The target is the UPF0102 protein HMPREF0724_10941, from Mycobacteriales.

Target sequence: MARNLALGAMGEELAASALTAAGMRILDRNWRCRHGELDLIAVDGDTIVFVEVKTRSGLGFGSPAEAVTYAKQRRIRMLAQRWLADSDRHWPHVRFDVVAVLVDRRREPAVTHLPAVF

Starting minibinder sequence: SIEERAASVSVKDLSPEAKEALELLAKGEEREGIRLAAASGNKDLLYALILAFNFLNEPDDVDPEEMERRALRVLENITGSEESARRIAEILKQ

Co-folded model of the target and the binder:
Amino acid sequence: MARNLALGAMGEELAASALTAAGMRILDRNWRCRHGELDLIAVDGDTIVFVEVKTRSGLGFGSPAEAVTYAKQRRIRMLAQRWLADSDRHWPHVRFDVVAVLVDRRREPAVTHLPAVF
Amino acid sequence: SIEERAASVSVKDLSPEAKEALELLAKGEEREGIRLAAASGNKDLLYALILAFNFLNEPDDVDPEEMERRALRVLENITGSEESARRIAEILKQ
């Protein structure tokens, strides 16, 4: 995990750029509490969106996995509840997205936005 | 091509923010350096860093020493400094 900070950060910035191009606004990056971290938190209209970014190098880190395990989904939901509890604003709609990022020296990075996946 | 986009980036054309991003990265501040590089107004800078990362870290390639040389060349072009290029390569290699 620590050895991939640069890759994760690159993927998060590519994801943030794609979400912004889709009309969303990024509120937070790498929001942290004592129980963990949320990758990106964004607004899409009146919907607050919690985004998990999954980044893979073409040769370096195994098979692409766009699915988020049930255990990770539960953790993200718990962290989102904490973020929402700290917010001064009521968010009538909540959504959980995944952005899959593939980087490869031979081609442009591939960014796939999977909205509302859990 | 990502190689063509990376080759278009030169230290002489970098904004102050882009130069700061590279300094942060050379100090080991990966998240802040990469975030500032992405926000610097030079989008090809992030692609140059990605290309260097891929040269340094893709296993099972033909010649790891040649890949490292290519990564250092990219990094030297954007930093204008062999020392900074080596520091950034060390940070990215992991």
């Amino acid at each position: 995990m620590a050895r991939n900070l640069a890759l994760g950060a690159m993927g998060e910035e590519l994801a943030a750029s794609a979400l912004t191009a889709a009309g969303m606004r990024i509120l937070d990056r790498n929001w942290r509490c004592r129980h963990g971290e949320l990758d990106l938190i964004a607004v899409d209209g009146d919907t607050i969106v919690f985004v998990e970014v999954k980044t893979r190098s073409g040769l370096g880190f195994g098979s692409p996995a766009e699915a988020v395990t049930y255990a990770k989904q539960r953790r993200i939901r718990m962290l989102a509840q904490r973020w929402l509890a700290d917010s001064d604003r009521h968010w009538p709609h909540v959504r959980f997205d995944v952005v899959a990022v593939l980087v490869d020296r031979r081609r442009e990075p591939a960014v796939t936005h999977l909205p509302a996946v859990f | 091509s990502i190689e063509e986009r990376a080759a278009s980036v030169s230290v002489k054309d970098l904004s102050p923010e882009a130069k700061e991003a590279l300094e942060l990265l050379a100090k080991g501040e990966e998240r802040e350096g990469i975030r500032l590089a992405a926000a610097s107004g030079n989008k090809d800078l992030l692609y140059a860093l990605i290309l260097a990362f891929n040269f340094l870290n893709e296993p099972d390639d033909v010649d790891p020493e040649e890949m490292e040389r290519r990564a250092l060349r990219v990094l030297e072009n954007i930093t204008g400094s062999e020392e900074s290029a080596r520091r950034i390569a060390e940070i990215l290699k992991q």

Every structure and binding outcome here is a computed prediction, and none has been measured in an experiment.

## Mutant 1: R35Q

R35, on the binder's third helix, lies against the target's E13 and R29. With R35Q, is predicted binding tightened or loosened?

Loosened, and by a lot. The mutant has no reliable placement on the target. Glutamine removes a positive charge near R29, but arginine's reach and its charge beside E13 probably matter more. The starting design remains the running best.

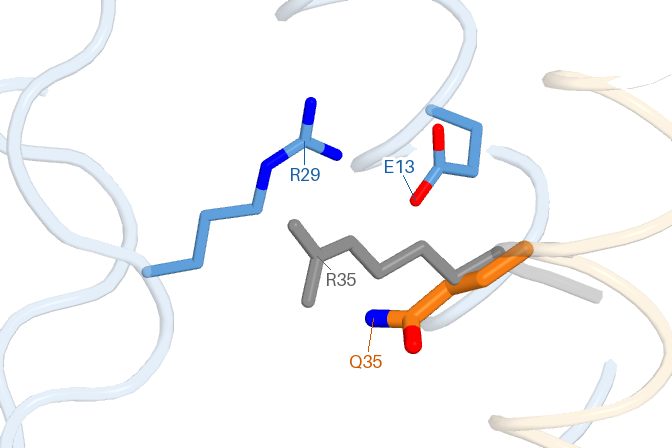
R35Q beside the target's E13 and R29, with the old side chain in gray, the new one in orange and target residues in blue. Throughout, dashed lines are the polar contacts of just the one model drawn; some don't hold up in repeat predictions, and the text doesn't count them.

## Mutant 2: I34L

Next door, the binder's I34 rests on the target's A6, A9 and M10. Is the design expected to bind worse after I34L than the running best does?

Yes, far worse, and its bound position becomes uncertain. Leucine is just as large and greasy as isoleucine but branches farther from the backbone, which suggests that this target helix is particular about shape.

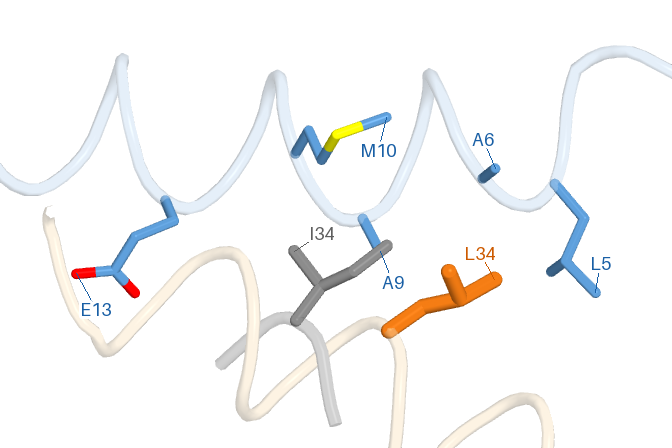
I34L among the target's L5, A6, A9, M10 and E13.

## Mutant 3: L51V

L51, on the binder's fourth helix, only grazes the target's R105. With L51V, would the modelled binder hold on more firmly?

Yes, more firmly. V51 settles against R105, the binder's I2 gains contact with R105 and P109, and its N54 takes over from E58 in hydrogen bonding to the R105 backbone. The binder's I50 loses touch with the target's L14. The shorter side chain may let the target loop sit more snugly, and L51V joins the running best.

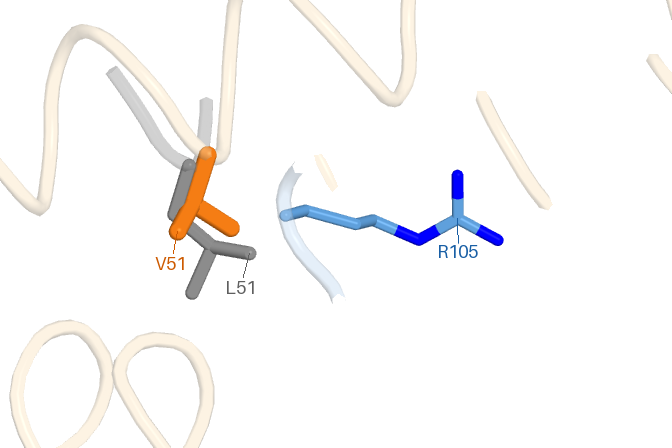
L51V next to the target's R105.

## Mutant 4: E58P

In the loop after the fourth helix, the binder's E58 forms salt bridges with the target's R105 and R106. Should we prioritize E58P when choosing which binders to make?

No, predicted binding falls steeply. Proline makes no lasting contact, and the binder's I2, V51 and N54 each lose a contact with the target loop. Damage that spreads like this suggests that proline's rigid backbone distorts the binder locally, beyond any effect of losing the charge.

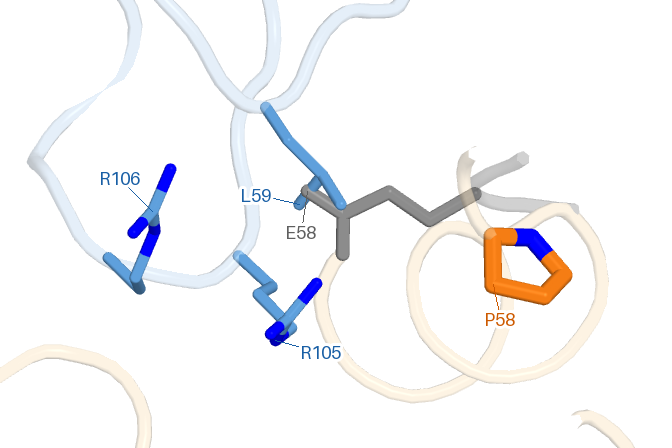
E58P with the target's L59, R105 and R106.

## Mutant 5: L46S/I91L

The binder's L46, on the fourth helix, meets the target's L14, while I91, on the sixth, has no consistent partner. Does L46S/I91L leave predicted binding increased, decreased or unchanged?

Greatly decreased, with no trustworthy complex to inspect. Putting small, polar serine at a hydrophobic contact is the likelier cause, though the two changes cannot be separated.

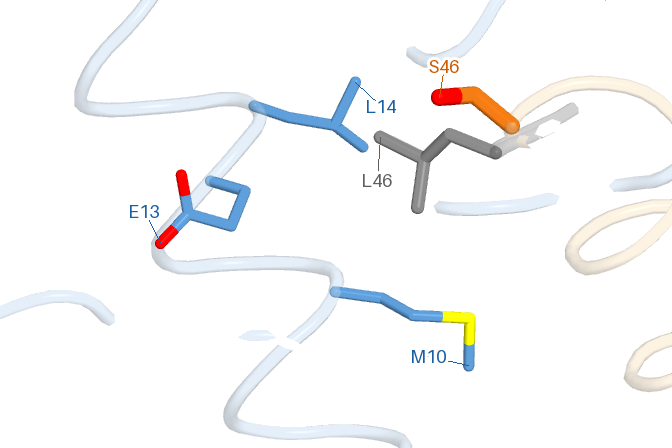
L46S laid onto the earlier design's pose, near the target's M10, E13 and L14.

## Mutant 6: I50A/V51L

On the binder's fourth helix, I50 touches the target's M10 and V103, and V51 touches R105. Does I50A/V51L tighten or loosen the modelled grip?

It loosens it severely, and the binder finds no definite seat. Alanine probably leaves a hollow between the target's helix and loop, while leucine undoes the earlier gain at 51. Both may contribute.

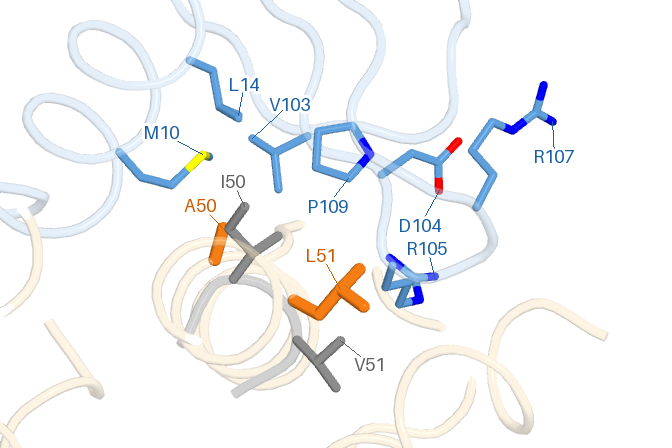
I50A/V51L with target residues including M10, L14, V103 and R105.

## Mutant 7: R35D

In the running best, the binder's R35 lies along the target's E13 and R29 and forms a salt bridge with E13. Is the binder predicted to be worse after R35D?

Yes, much worse, with no dependable binding arrangement. An acid might seem a good partner for R29, but aspartate is short and would likely be repelled by E13.

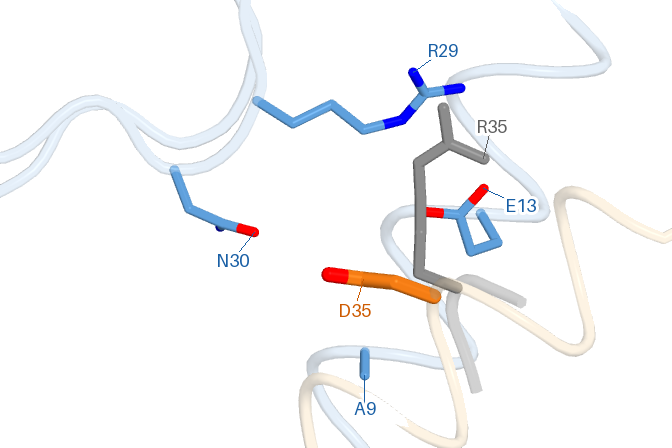
R35D laid onto the earlier design's pose, with the target's A9, E13, R29 and N30.

## Mutant 8: I50F

Return to the binder's I50, against the target's M10 and V103. Given I50F, would the binder be expected to hold on more firmly?

No, far less firmly, and where it docks is unclear. Phenylalanine keeps the position hydrophobic, so the likely trouble is a broad, rigid ring in a space that suits isoleucine.

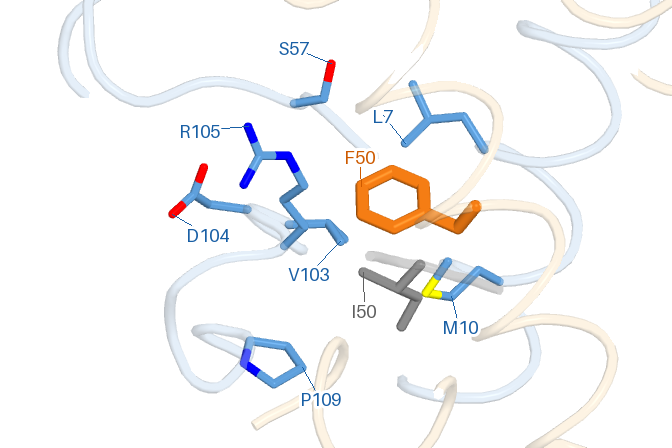
I50F amid target residues including L7, M10, V103 and P109.

## Mutant 9: E3Q/R35K

The binder's E3, on the first helix, pairs with the target's R105, and its R35 pairs with E13 while touching R29. Does E3Q/R35K deserve priority?

No, computed binding drops sharply, and no convincing complex emerges. Lysine keeps the charge but lacks arginine's flat, hydrogen-bonding tip, and glutamine cannot form a salt bridge. Either loss could be responsible.

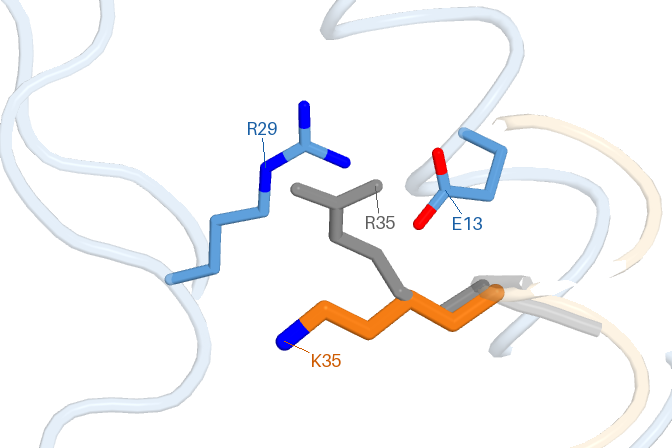
R35K facing the target's E13 and R29.

## Mutant 10: N54G/L92F

N54, on the binder's fourth helix, hydrogen bonds to the target's S57 and the backbone of D104 and R105. L92, on the sixth helix, bonds through its own backbone to the target's N4. How should we classify predicted binding with N54G/L92F: increased, decreased or unchanged?

Increased. G54 hardly reaches R105, but the binder's E58 now hydrogen bonds to S57 and the R105 backbone. F92 keeps the bond to N4 and adds contact with the target's A6, while the binder's I2 and I50 shed some packing. Glycine may make room for E58, or the ring may supply the gain. Both changes enter the running best.

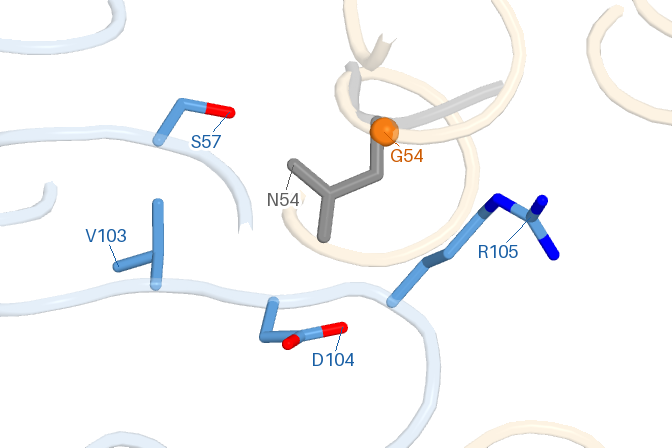
N54G beside the target's S57, V103, D104 and R105.

## Mutant 11: D60E

The binder's loop residue D60 forms salt bridges with the target's R105 and R106. With D60E, is computed binding tightened or loosened?

Seemingly neither. E60 only brushes R105, so these salt bridges may add little, as is common for charge pairs exposed to water. The running best keeps D60.

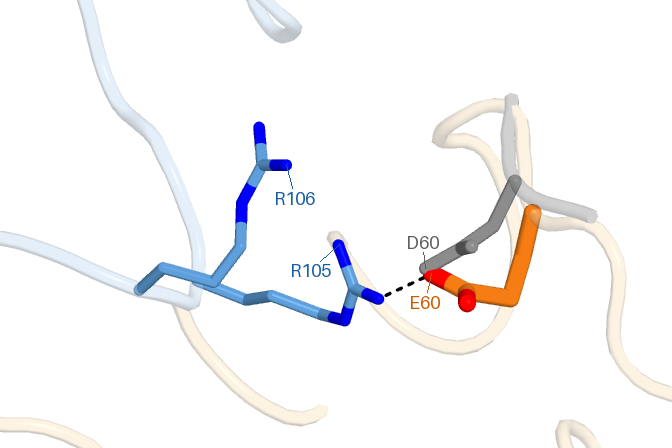
D60E near the target's R105 and R106.

## Mutant 12: R31S/I34R

On the binder's third helix, R31 touches the target's N30 and pairs with E37, despite the nearby positive charge of R32. I34 covers the target's A6, A9 and M10. Is R31S/I34R predicted to make a worse binder than the running best?

Yes, far worse, and the mutant cannot be placed with confidence. Serine gives up a salt bridge, and arginine brings a charge to a nonpolar patch. Either could plausibly unseat the helix.

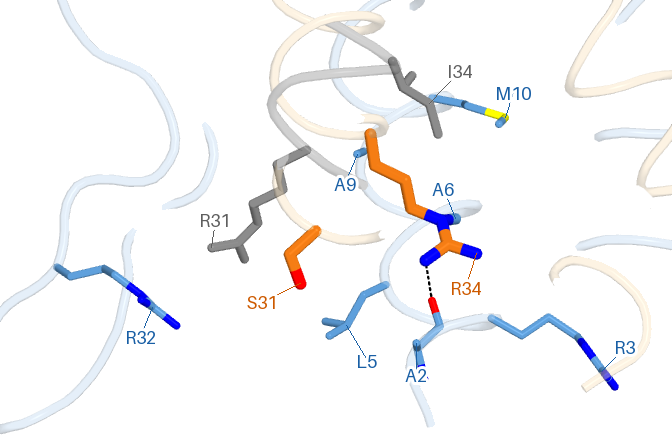
R31S/I34R with target residues including A6, A9, M10 and R32.

## Mutant 13: I34V/E58Q

The binder's I34 sits on that same patch. Its E58 now hydrogen bonds to the target's S57 and R105 backbone, touches G58 and D104, and pairs with the charge of R105. With I34V/E58Q, would the modelled hold be firmer?

No, about as firm as before. V34 keeps A9 and M10 but loses A6. Q58 lies against G58 and R105 and hydrogen bonds to D104, and the binder's Y47 gains a hydrogen bond to the target's E108. Valine branches near the backbone as isoleucine does, which may explain why it fares better than leucine. Glutamine may offset the lost salt bridge by easing repulsion from D104. Neither change is carried forward.

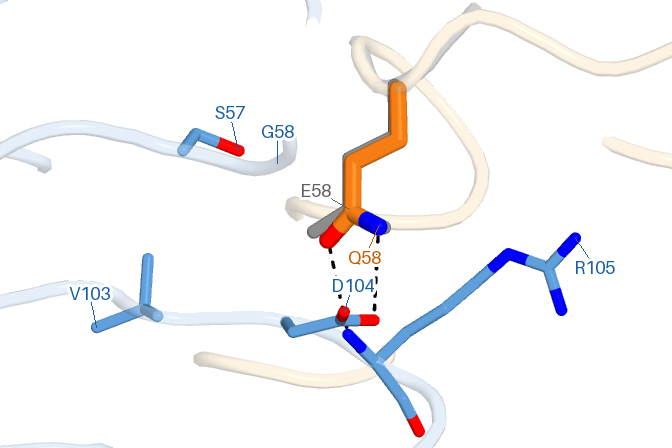
E58Q among the target's S57, G58, V103, D104 and R105.

## Mutant 14: E3K/V51T

The binder's E3 forms a salt bridge with the target's R105, which V51 now only skims. Should E3K/V51T move up our list of binders to make?

No, expected binding falls a long way. K3 scarcely meets R105 and R106, and T51 has no stable contact. The binder also loses the contacts from R35 to R29 and from E58 to S57, although I50 and F92 reach the target's M10. Lysine is probably repelled by the arginines, and polar threonine may add to the cost.

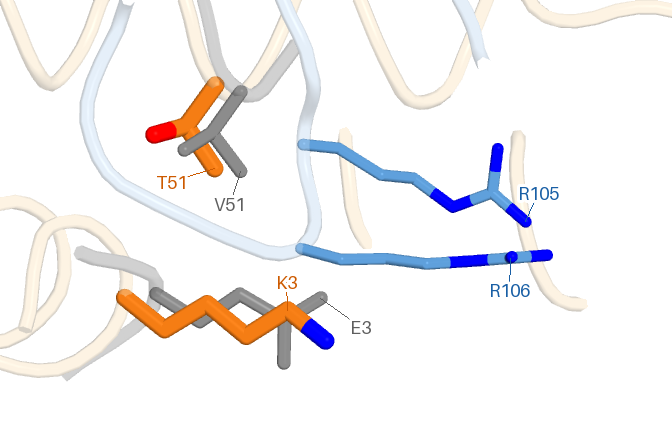
E3K/V51T by the target's R105 and R106.

## Mutant 15: V51L/E58R

The binder's V51 lies at the edge of the target's R105, and E58 engages S57, G58, D104 and R105. Is modelled binding increased, decreased or unchanged by V51L/E58R?

Decreased, heavily. Both new side chains touch R105, but R58 puts positive charge beside R105 and R106, and the binder's E3 and D60 lose their salt bridges to R105. Repulsion is a reasonable explanation, though the return to leucine may also hurt.

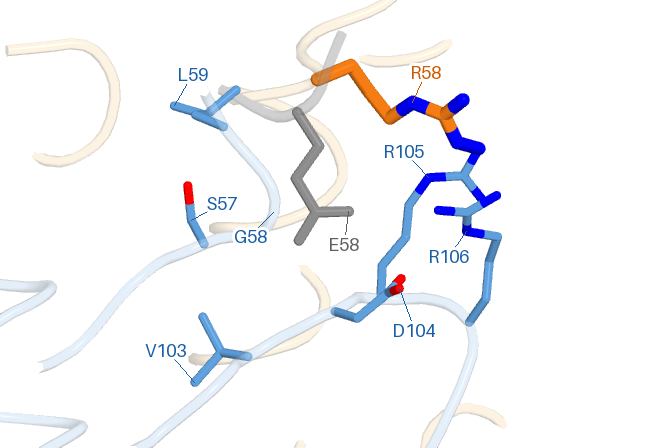
E58R with target residues including S57, D104, R105 and R106.

## Mutant 16: L46F/E58Y

The binder's L46 touches the target's L14, and E58 spans the target loops carrying S57 and R105. Does L46F/E58Y tighten or loosen predicted binding?

Neither, by the look of it. F46 spreads over the target's M10, E13 and L14, while Y58 rests on S57 and G58 without glutamate's polar bonds. The binder's Y47 and F92 gain contact with E108 and M10, respectively. Extra packing may balance the lost bonds, and the running best stays as it is.

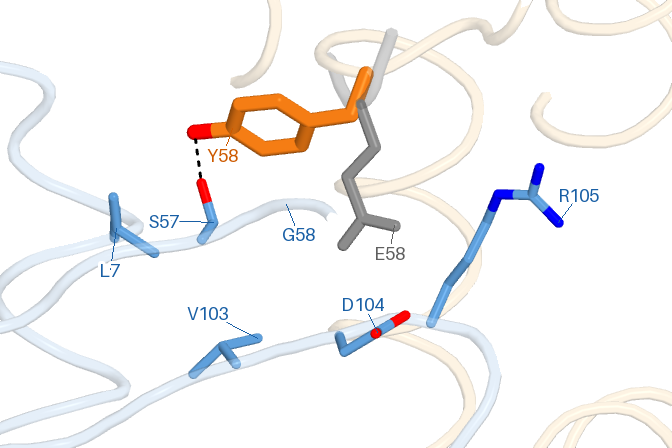
E58Y with target residues including S57, G58, D104 and R105.

## Mutant 17: E30I

E30, on the binder's third helix, lies against the target's L5 and A6. After E30I, is the binder expected to be worse than the running best?

No, it is predicted to bind better. I30 keeps both contacts and adds the target's A2. The binder's R31, L46 and F53 gain contact with L5, M10 and R3, respectively, while F53 and F92 let go of N4. A hydrophobic side chain probably suits this nonpolar surface better than a charged one, and E30I is kept.

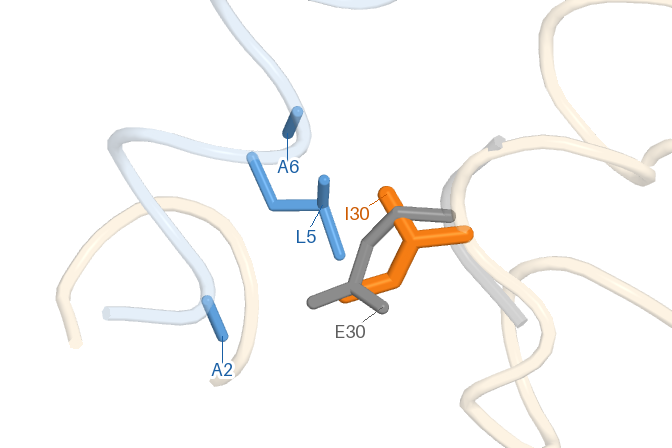
E30I against the target's A2, L5 and A6.

## What the target wants

The best design overall carries E30I/L51V/N54G/L92F and is predicted to bind far better than the start, in a confidently modelled complex.

Final sequence: SIEERAASVSVKDLSPEAKEALELLAKGEIREGIRLAAASGNKDLLYALIVAFGFLNEPDDVDPEEMERRALRVLENITGSEESARRIAEIFKQ

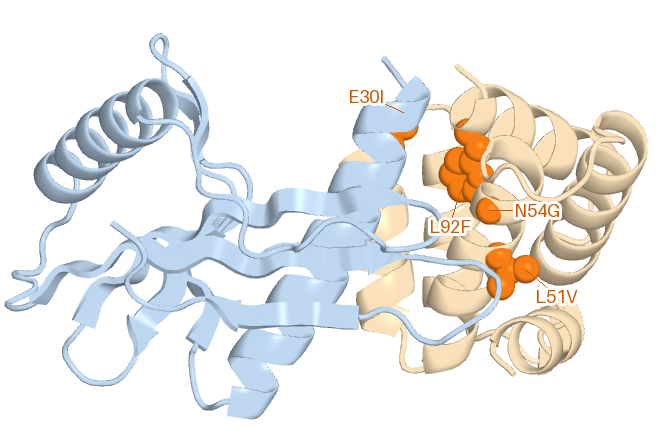
The whole final complex, with the target in pale blue, the binder in pale orange and side chains that differ from the start as orange spheres.

Along the target's first helix, the predictions favor hydrophobic binder residues of a particular shape: isoleucine at 30, a side chain branched near the backbone at 34, and leucine or perhaps phenylalanine at 46. Isoleucine at 50 fits against the target's V103. Beside this nonpolar strip, they favor arginine at 35, facing the target's E13 and R29. Arginine at 31, paired with E37, also looks worth keeping, though it is never changed alone.

Around the target's R105 and R106, the predictions favor valine at binder position 51 and generally acidic surroundings, including glutamate at 3. Not every salt bridge seems necessary, since 60 tolerates a change that loses its pairings, and 58 accepts glutamine or tyrosine in double mutants. Glycine at 54 and phenylalanine at 92 are supported only as a pair.

The predictions argue against leucine at 34, glutamine or aspartate at 35, phenylalanine at 50 and proline at 58. Less certainly, because these come with other changes, they also disfavor small side chains at 46 and 50, a charge at 34, threonine at 51, and positive charge at 3 or 58 opposite the target's arginines.